The binder covered a face of strands and bordering loops on an AA1-like domain-containing protein from Aspergillus. Small hydrophobic and polar side chains lay across the strands, with acidic and aromatic ones around them. The binder was a 63-residue miniprotein that brought two helices and their connecting loop to this surface. Every structure and every effect on binding described here was computed rather than measured.

Target sequence: MKPTTIATLLATAATAAAAASPVVLPRASGPFQLSDISAQVSTTTNTGSMYLIVVDTNEHDIATGCNVTWTPTPGLTPGTVVPCDYAAYALSFPDGLYADIADIYLVIETTAENILSESANITLDAAASDSPWICGGVEEGVGETKCEYDGFVDVVVGSGV

Starting binder: DERERRRARRLARLRRIAQRLLQVFRRPERLGLMSPEQRDFRRELYRRFRREGVDAEELRRAA

This is the structural model for those sequences.
């Protein structure tokens, strides 16, 4: 039995699989933990606000609150960057942010050089099956919508490049 | 009573959030990595949870 020969053939196959992988190791392997996610809009006062807490599990559980205020009309321009309370973290809304808060696409990124380069995204879609994004007050003639995320959510972090 | 049930659910949700979230600060505090900004954020969370109905003993246990 030639275990060296068999091991060499297995290593050759493993080498072929490894050739498909990028050389760069991910700097961030843990998630952002998001919690206390809420948003509300009044079309009567033309005011919107959103809040969440971001915990960066790759930076010793650094935690920050993030507050967004906007005017639902004309809305927050797509790609506008909003710093969190700790400005090393920021939010952006690639699809903008308007009066309809039942469907939000949100990006969380690091913006400082002295922490890991990290990016994550989440879709908050109240219409999705069993959605944890729970919205109320979406009634004809009410003019106010309030949404809350039920619980915590871990979002996959990629390298911010 | 629908209003009472809604208030009870909200408070139960807030207690779960307070419990899990305030534990986040234990690791950086143990490691000596709590910045002044992190201490201020934790203090603001305590104040907010108290304002929303979580009593001081429950907050102390969560911390």
């Amino acid at each position: 039995m030639k275990p060296t020969t068999i091991a060499t053939l297995l290593a050759t196959a493993a080498t072929a699989a490894a050739a498909a992988s990028p050389v760069v190791l991910p700097r961030a392997s843990g998630p952002f933990q998001l919690s206390d996610i809420s948003a509300q809009v009044s079309t009567t006062t033309n005011t919107g606000s959103m809040y969440l807490i971001v915990v960066d599990t790759n930076e010793h559980d650094i935690a920050t609150g993030c507050n967004v205020t906007w005017t639902p009309t004309p809305g927050l321009t797509p790609g506008t960057v909003v710093p969190c309370d700790y400005a090393a973290y920021a939010l952006s809304f690639p699809d903008g942010l308007y009066a309809d808060i039942a469907d939000i696409y949100l990006v969380i990124e690091t913006t400082a050089e002295n922490i890991l380069s990290e990016s994550a995204n989440i879709t908050l879609d109240a219409a999705a099956s069993d959605s944890p994004w729970i919205c109320g007050g979406v009634e004809e003639g009410v003019g106010e919508t309030k949404c809350e995320y039920d619980g915590f959510v871990d979002v996959v972090v990629g390298s911010g490049v | 009573d629908e209003r009472e049930r809604r208030r009870a659910r909200r408070l139960a949700r807030l207690r779960r959030i307070a419990q899990r979230l305030l534990q986040v600060f234990r690791r950086p505090e143990r490691l000596g990595l709590m910045s002044p900004e992190q201490r201020d954020f934790r203090r603001e969370l305590y104040r907010r949870f108290r304002r929303e109905g979580v009593d001081a003993e429950e907050l102390r246990r969560a911390a």

In the starting model, the first helix set Leu21 and Val24 against the target's Ile53 and Val55, while its Arg13 paired with the target's Glu148. From the second helix, Phe41 lay across the target's Ile53, Ala63, Thr64 and Gly65, Gln38 hydrogen-bonded to the backbone of that Ala63, and Arg48 formed a salt bridge with the target's Asp36. Each candidate carried mutations in the binder and was compared with the reference, the best design up to that point.

The first candidate, isoleucine 17 to serine, was predicted to boost binding. Ile17, in the first helix, had only grazed the target's Phe152. Serine packed against that ring and hydrogen-bonded to the target's Asp36, so a small hydroxyl seemed to suit this partly acidic spot better than a branched hydrocarbon. This became the reference.

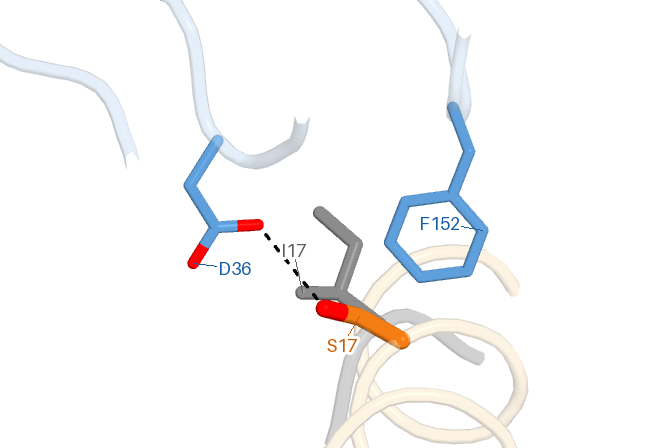
Isoleucine 17 to serine beside the target's Asp36 and Phe152, with the old side chain in gray, the new one in orange and target residues in blue. Throughout, dashed lines are the polar contacts of just the one model drawn; the description keeps to bonds found in a majority of the models.

Changing glutamate 37 to glutamine and phenylalanine 49 to tyrosine was predicted to boost binding as well. Neither original residue, both in the second helix, had kept steady contact with the target. Gln37 now rested on the target's Tyr86, and Tyr49 hydrogen-bonded to its Asp36. The binder's Arg13 also recovered its salt bridge to Glu148, which had lapsed. Shedding a negative charge and adding a hydroxyl both made sense on an acidic surface, though their contributions could not be separated. Both were carried forward.

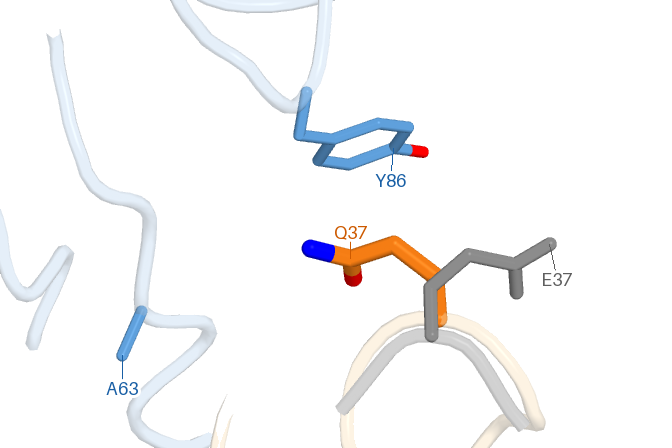
Glutamate 37 to glutamine, with the target's Ala63 and Tyr86.

Leucine 21 to lysine, combined with arginine 48 to tyrosine, was predicted to diminish binding sharply. Leu21 had packed against the target's Ile53, and Arg48 had paired with its Asp36 while leaning on Tyr51. The variant could not be placed reliably on the target. Putting a charge on a hydrophobic patch and removing a salt bridge were both plausible causes.

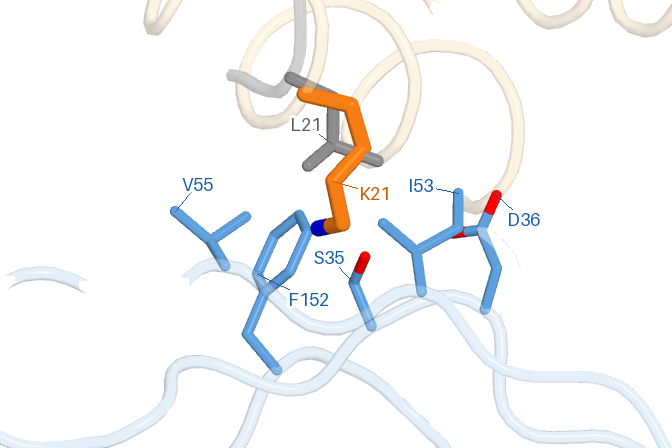
Leucine 21 to lysine, laid onto the earlier design's pose, with the target's Ser35, Asp36, Ile53, Val55 and Phe152.

With arginine 20 to phenylalanine, predicted binding diminished. In the first helix, Arg20 had both packed on the target's Phe152 and formed a salt bridge with Asp154. The new ring touched the target's Gln33, Ser35 and Phe152 but could not pair with a charge, and the binder's Ser17 and Phe25 each lost a packing contact. Broader contact apparently did not repay those losses.

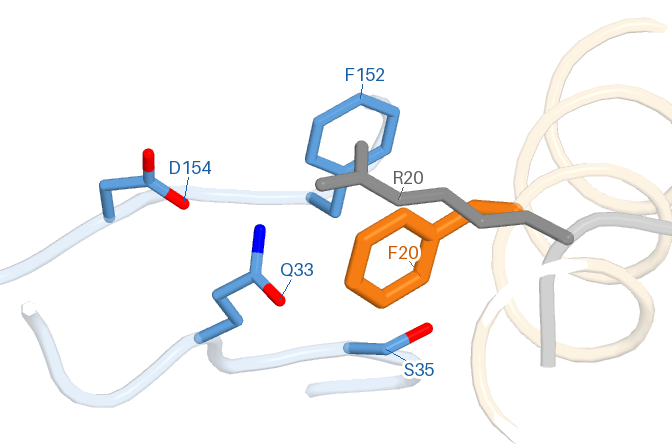
Arginine 20 to phenylalanine among the target's Gln33, Ser35, Phe152 and Asp154.

The next candidate paired leucine 21 to valine with tyrosine 49 to histidine, and was predicted to diminish binding greatly. No dependable pose emerged. Valine, shorter and less comfortable in a helix, may have fallen short of the target's Ile53, while histidine may have failed to span the distance to its Asp36 as tyrosine had.

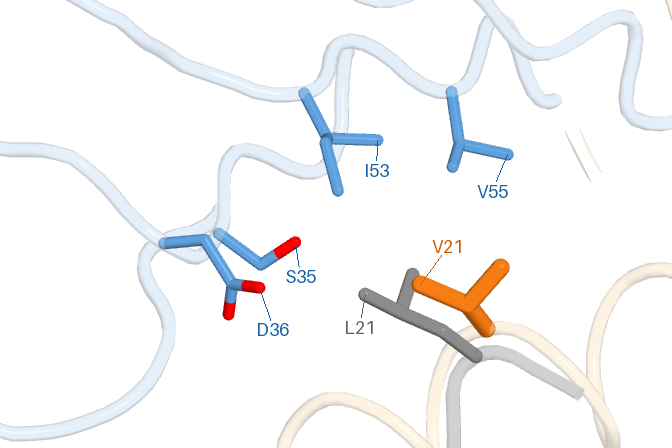
Leucine 21 to valine, superimposed on the earlier design's pose, near the target's Ser35, Asp36, Ile53 and Val55.

Glutamine 37 to proline and glutamate 44 to arginine were together predicted to diminish binding. Pro37 gave up glutamine's contact with the target's Tyr86. Further along the second helix, Glu44 had sat near the like charge of the target's Asp85, but the arginine only brushed that residue. Relieving the repulsion looked sensible, yet any benefit was presumably outweighed by the lost packing or by proline's constraint on the backbone.

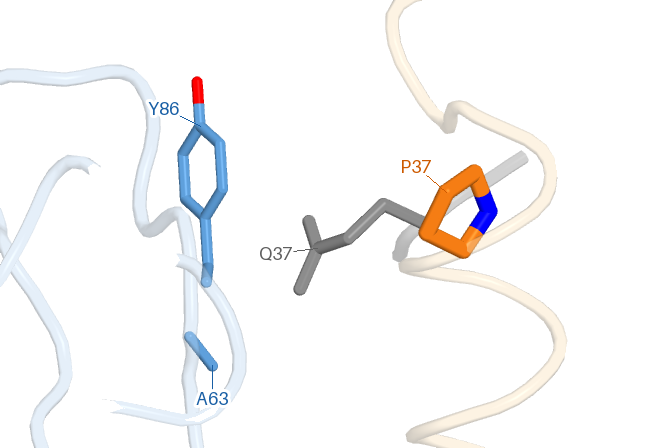
Glutamine 37 to proline, shown with the target's Ala63 and Tyr86.

A single mutation, phenylalanine 41 to methionine, was predicted to diminish binding severely. The ring had covered the target's Ile53, Ala63, Thr64 and Gly65, and without it the model found no convincing placement. Methionine is hydrophobic too, which suggested that this shallow patch needed the breadth and rigidity of a ring.

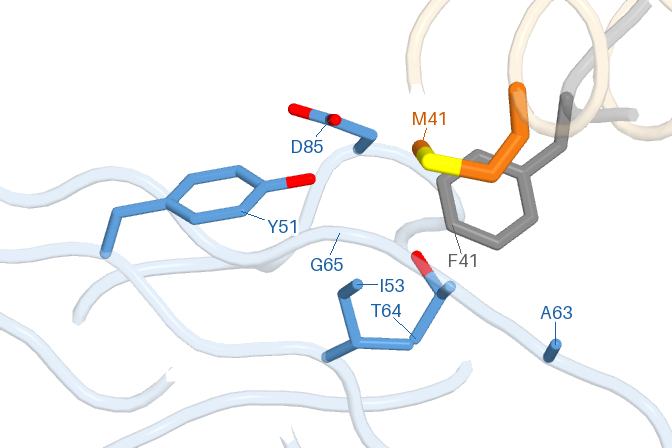
Phenylalanine 41 to methionine, with the target's Tyr51, Ile53, Ala63, Thr64, Gly65 and Asp85.

Predicted binding diminished steeply when arginine 48 to lysine was joined with tyrosine 49 to proline. These neighbors had both engaged the target's Asp36, and the variant's position was left uncertain. Lysine kept the charge but lacked arginine's flat, multi-donor tip, while proline removed the hydroxyl and probably disturbed the helix. Lysine's own effect remained unknown.

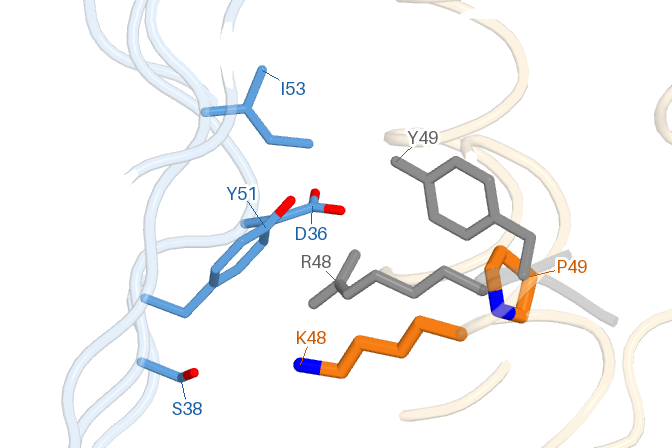
Arginine 48 to lysine and tyrosine 49 to proline, laid onto the earlier design's pose, with the target's Asp36, Ser38, Tyr51 and Ile53.

Valine 24 to isoleucine left predicted binding essentially unchanged. Valine had touched the target's Val55 and Asp61 from the first helix, and isoleucine kept only Val55. The binder's Phe25 also slipped off Ala63, and its Phe41 off Gly65. The site appeared to tolerate an extra carbon without rewarding it, so valine stayed.

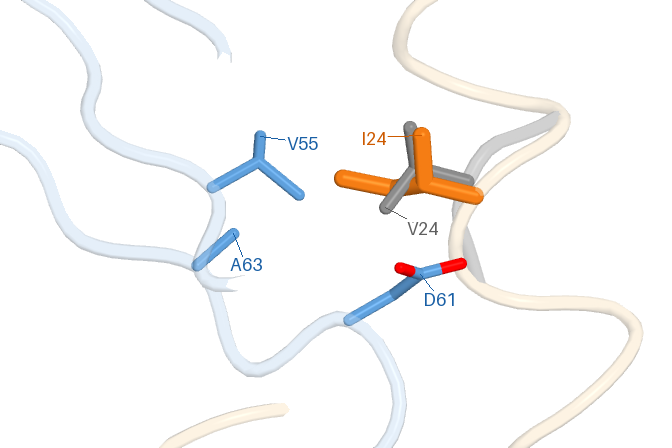
Valine 24 to isoleucine near the target's Val55, Asp61 and Ala63.

On its own, tyrosine 49 to glycine was predicted to diminish binding drastically. Tyrosine's hydrogen bond to the target's Asp36 went with the side chain, and no trustworthy pose remained. That bond was unlikely to be the whole explanation, since the starting phenylalanine had managed without it. The ring may also have supported the binder's fold, which flexible glycine would tend to loosen.

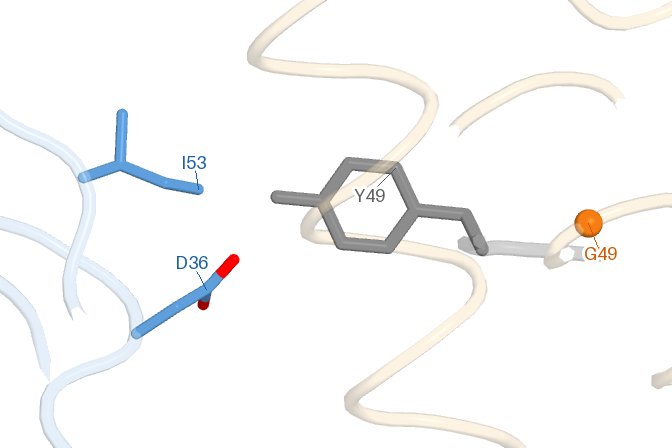
Tyrosine 49 to glycine, with the target's Asp36 and Ile53.

Another candidate combined valine 24 to aspartate with glutamine 38 to asparagine, and was predicted to diminish binding heavily. The model could not settle on a complex. Aspartate brought a negative charge to a position that had touched the target's Val55 and acidic Asp61. Asparagine shortened a side chain that had packed on the target's Ile62 and reached the backbone of Ala63. Either could have been responsible.

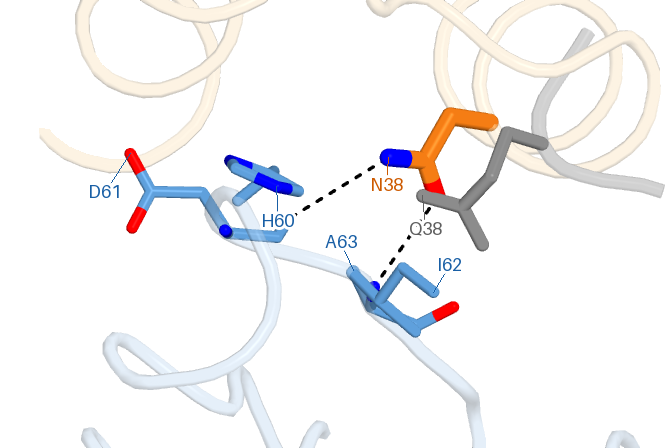
Glutamine 38 to asparagine beside the target's His60, Asp61, Ile62 and Ala63.

Leucine 21 to phenylalanine, together with proline 28 to asparagine, was predicted to boost binding. Where leucine had packed only on the target's Ile53, phenylalanine reached Val55 too. At the end of the first helix, Pro28 had skimmed the target's His60 and Asp61, whereas asparagine hydrogen-bonded to the His60 backbone. The binder's Arg27 also bonded to that backbone and paired with Asp61, although its Phe25 and Phe41 lost contact with the target's Ala63 and Gly65, respectively. Wider hydrophobic cover and new polar contacts may both have helped, and the pair entered the reference.

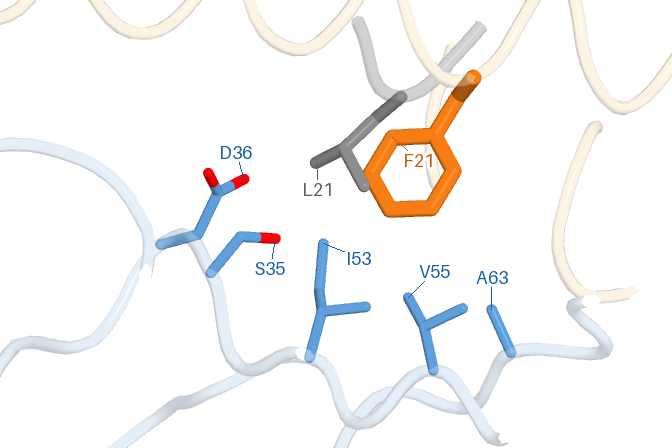
Leucine 21 to phenylalanine, with the target's Ser35, Asp36, Ile53, Val55 and Ala63.

Glutamine 37 to asparagine made no appreciable difference to predicted binding. In this reference, glutamine both packed on the target's Tyr86 and hydrogen-bonded to the Ala63 backbone. The shorter amide kept only the packing, suggesting that this particular hydrogen bond added little. Glutamine was retained.

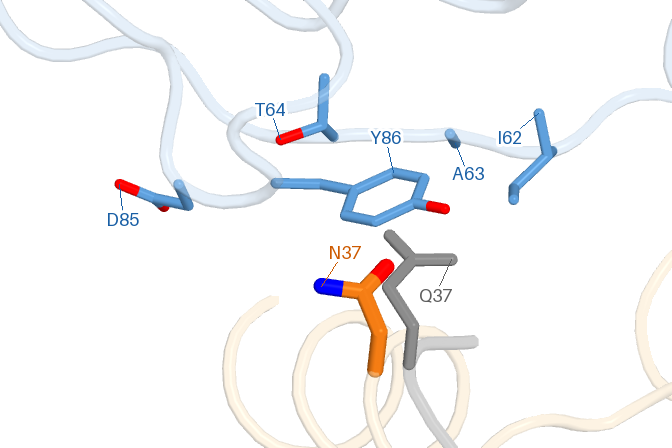
Glutamine 37 to asparagine among the target's Ile62, Ala63, Thr64, Asp85 and Tyr86.

For phenylalanine 41 to isoleucine, the prediction was greatly diminished binding. Isoleucine kept the contact with the target's Thr64 but traded Ile53 and Ala63 for Asp85 and Tyr86. The binder's Phe21 and Leu45 picked up Ala63 and Ile53, respectively, without making up the loss. As with methionine, a nonaromatic side chain seemed unable to cover the strands as the ring had.

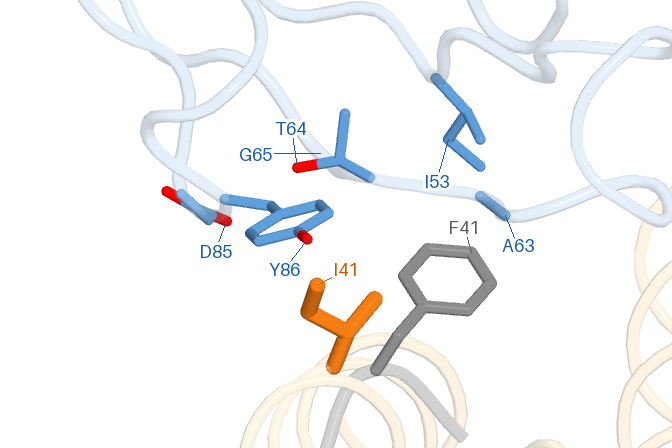
Phenylalanine 41 to isoleucine, with the target's Ile53, Ala63, Thr64, Gly65, Asp85 and Tyr86.

Phenylalanine 21 to glutamine plus arginine 48 to glutamate was predicted to diminish binding by a wide margin. The complex had no reliable arrangement. Glutamine put a polar group where a ring had covered the target's Ile53 and Val55. Glutamate replaced a residue that had paired with the target's Asp36 and hydrogen-bonded to Tyr51, probably turning attraction into repulsion. The blame could not be divided.

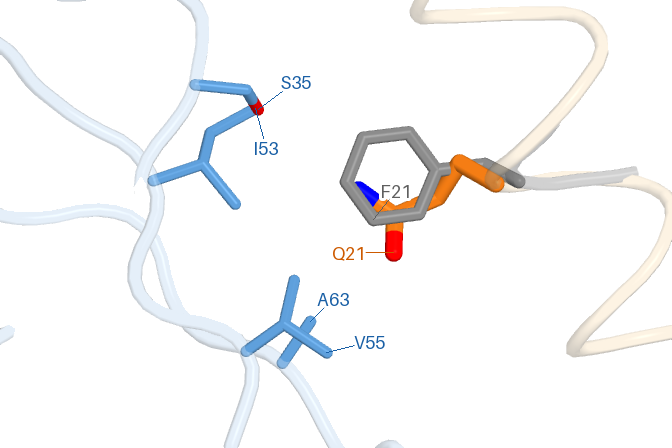
Phenylalanine 21 to glutamine, placed on the earlier design's pose, with the target's Ser35, Ile53, Val55 and Ala63.

A candidate carrying arginine 6 to glycine and serine 17 to proline was predicted to diminish binding. Arg6, early in the first helix, had lightly touched the target's Glu140 and Glu148, and glycine made no lasting contact. Ser17, by then only grazing the target's Ser35 and Asp36, gave way to a proline that packed on Phe152. These small contact changes explained little, but both replacements tend to destabilize helices.

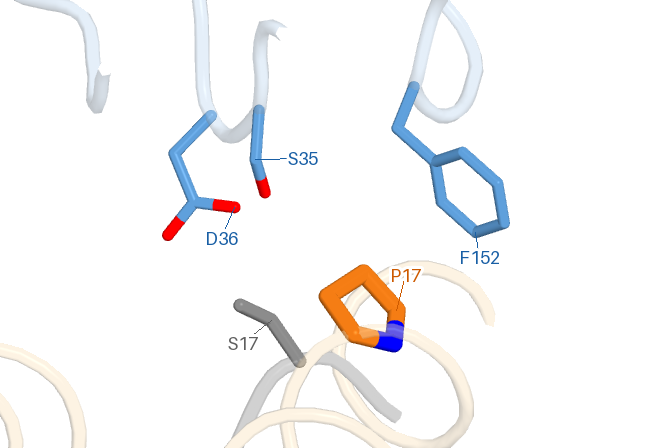
Serine 17 to proline near the target's Ser35, Asp36 and Phe152.

Arginine 6 to lysine with phenylalanine 41 to leucine was predicted to diminish binding strongly. No credible pose was found. Lysine preserved the charge at a position with only faint contacts, whereas leucine removed the ring from the target's Ile53, Ala63 and Thr64. Given the methionine and isoleucine results, leucine was the likelier cause.

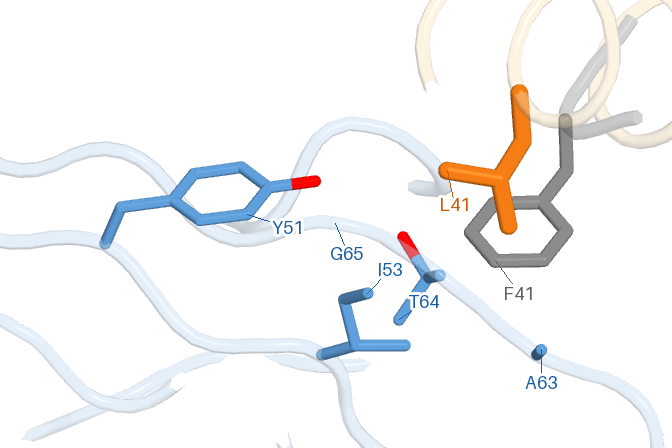
Phenylalanine 41 to leucine, with the target's Tyr51, Ile53, Ala63, Thr64 and Gly65.

Predicted binding held about steady with leucine 33 to isoleucine. From the binder's connecting loop, either side chain packed on the target's His60, so the placement of the branch seemed unimportant. The reference kept leucine.

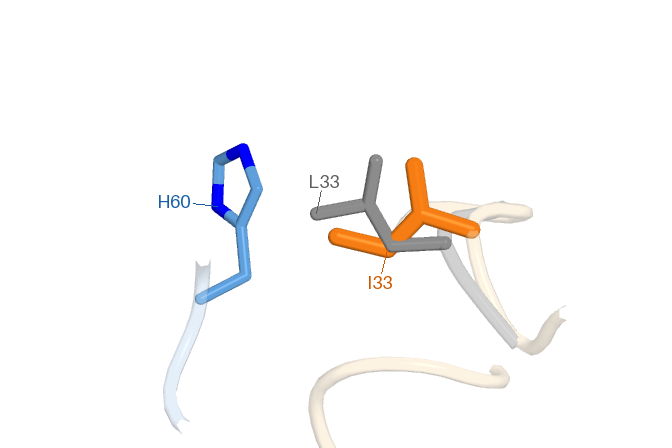
Leucine 33 to isoleucine against the target's His60.

Leucine 22 to isoleucine was predicted to boost binding. Neither side chain at this first-helix position made steady contact with the target. Elsewhere, the binder's Arg10 gained packing on the target's Glu148, and its Ser17 and Phe21 both engaged the target's Ser35, while its Tyr49 lost some packing against Asp36. The mutation may have adjusted how the helix sat, but the contacts gave no direct explanation. It was kept.

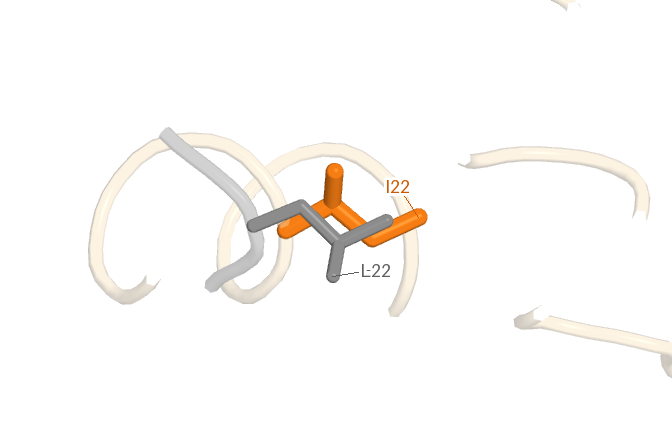
Leucine 22 to isoleucine, with no target residue close enough to be drawn.

That candidate was the best overall, with a confidently modelled interface and far better predicted binding than the start. It carried Ser17, Phe21, Ile22, Asn28, Gln37 and Tyr49 in place of the original residues.

Final binder: DERERRRARRLARLRRSAQRFIQVFRRNERLGLMSPQQRDFRRELYRRYRREGVDAEELRRAA

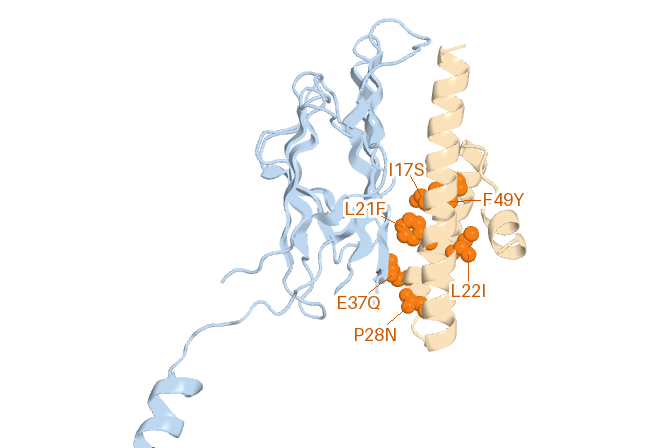
The whole final complex, with the target in pale blue, the binder in pale orange and side chains that differ from the start as orange spheres.

For this target, the predictions favored a hydrophobic center surrounded by hydrogen-bond donors and positive charges. The clearest preference was for the binder's Phe41 over the target's Ile53, Ala63 and Thr64, where no aliphatic replacement held up. Beside it, position 21 suited a large hydrophobic residue, with phenylalanine spanning the target's Ile53 and Val55. Binder positions 24 and 33 accepted similar branched side chains.

Around that center, the models favored the binder's Ser17 and Tyr49 as hydroxyl donors to the target's Asp36, its Arg27 and Asn28 at the target's His60 and Asp61, and neutral amides at positions 37 and 38 near the target's Tyr86 and Ala63. They also favored keeping Arg20 over the target's Phe152, and retained Arg13 opposite Glu148 and Arg48 beside Tyr51, although several of these positions were changed only in pairs or not at all. The predictions argued against losing the ring at binder position 41 or stripping the side chain from 49. More tentatively, they argued against polar or charged groups on the hydrophobic patch, acids facing the target's acids, and new prolines or glycines within the helices.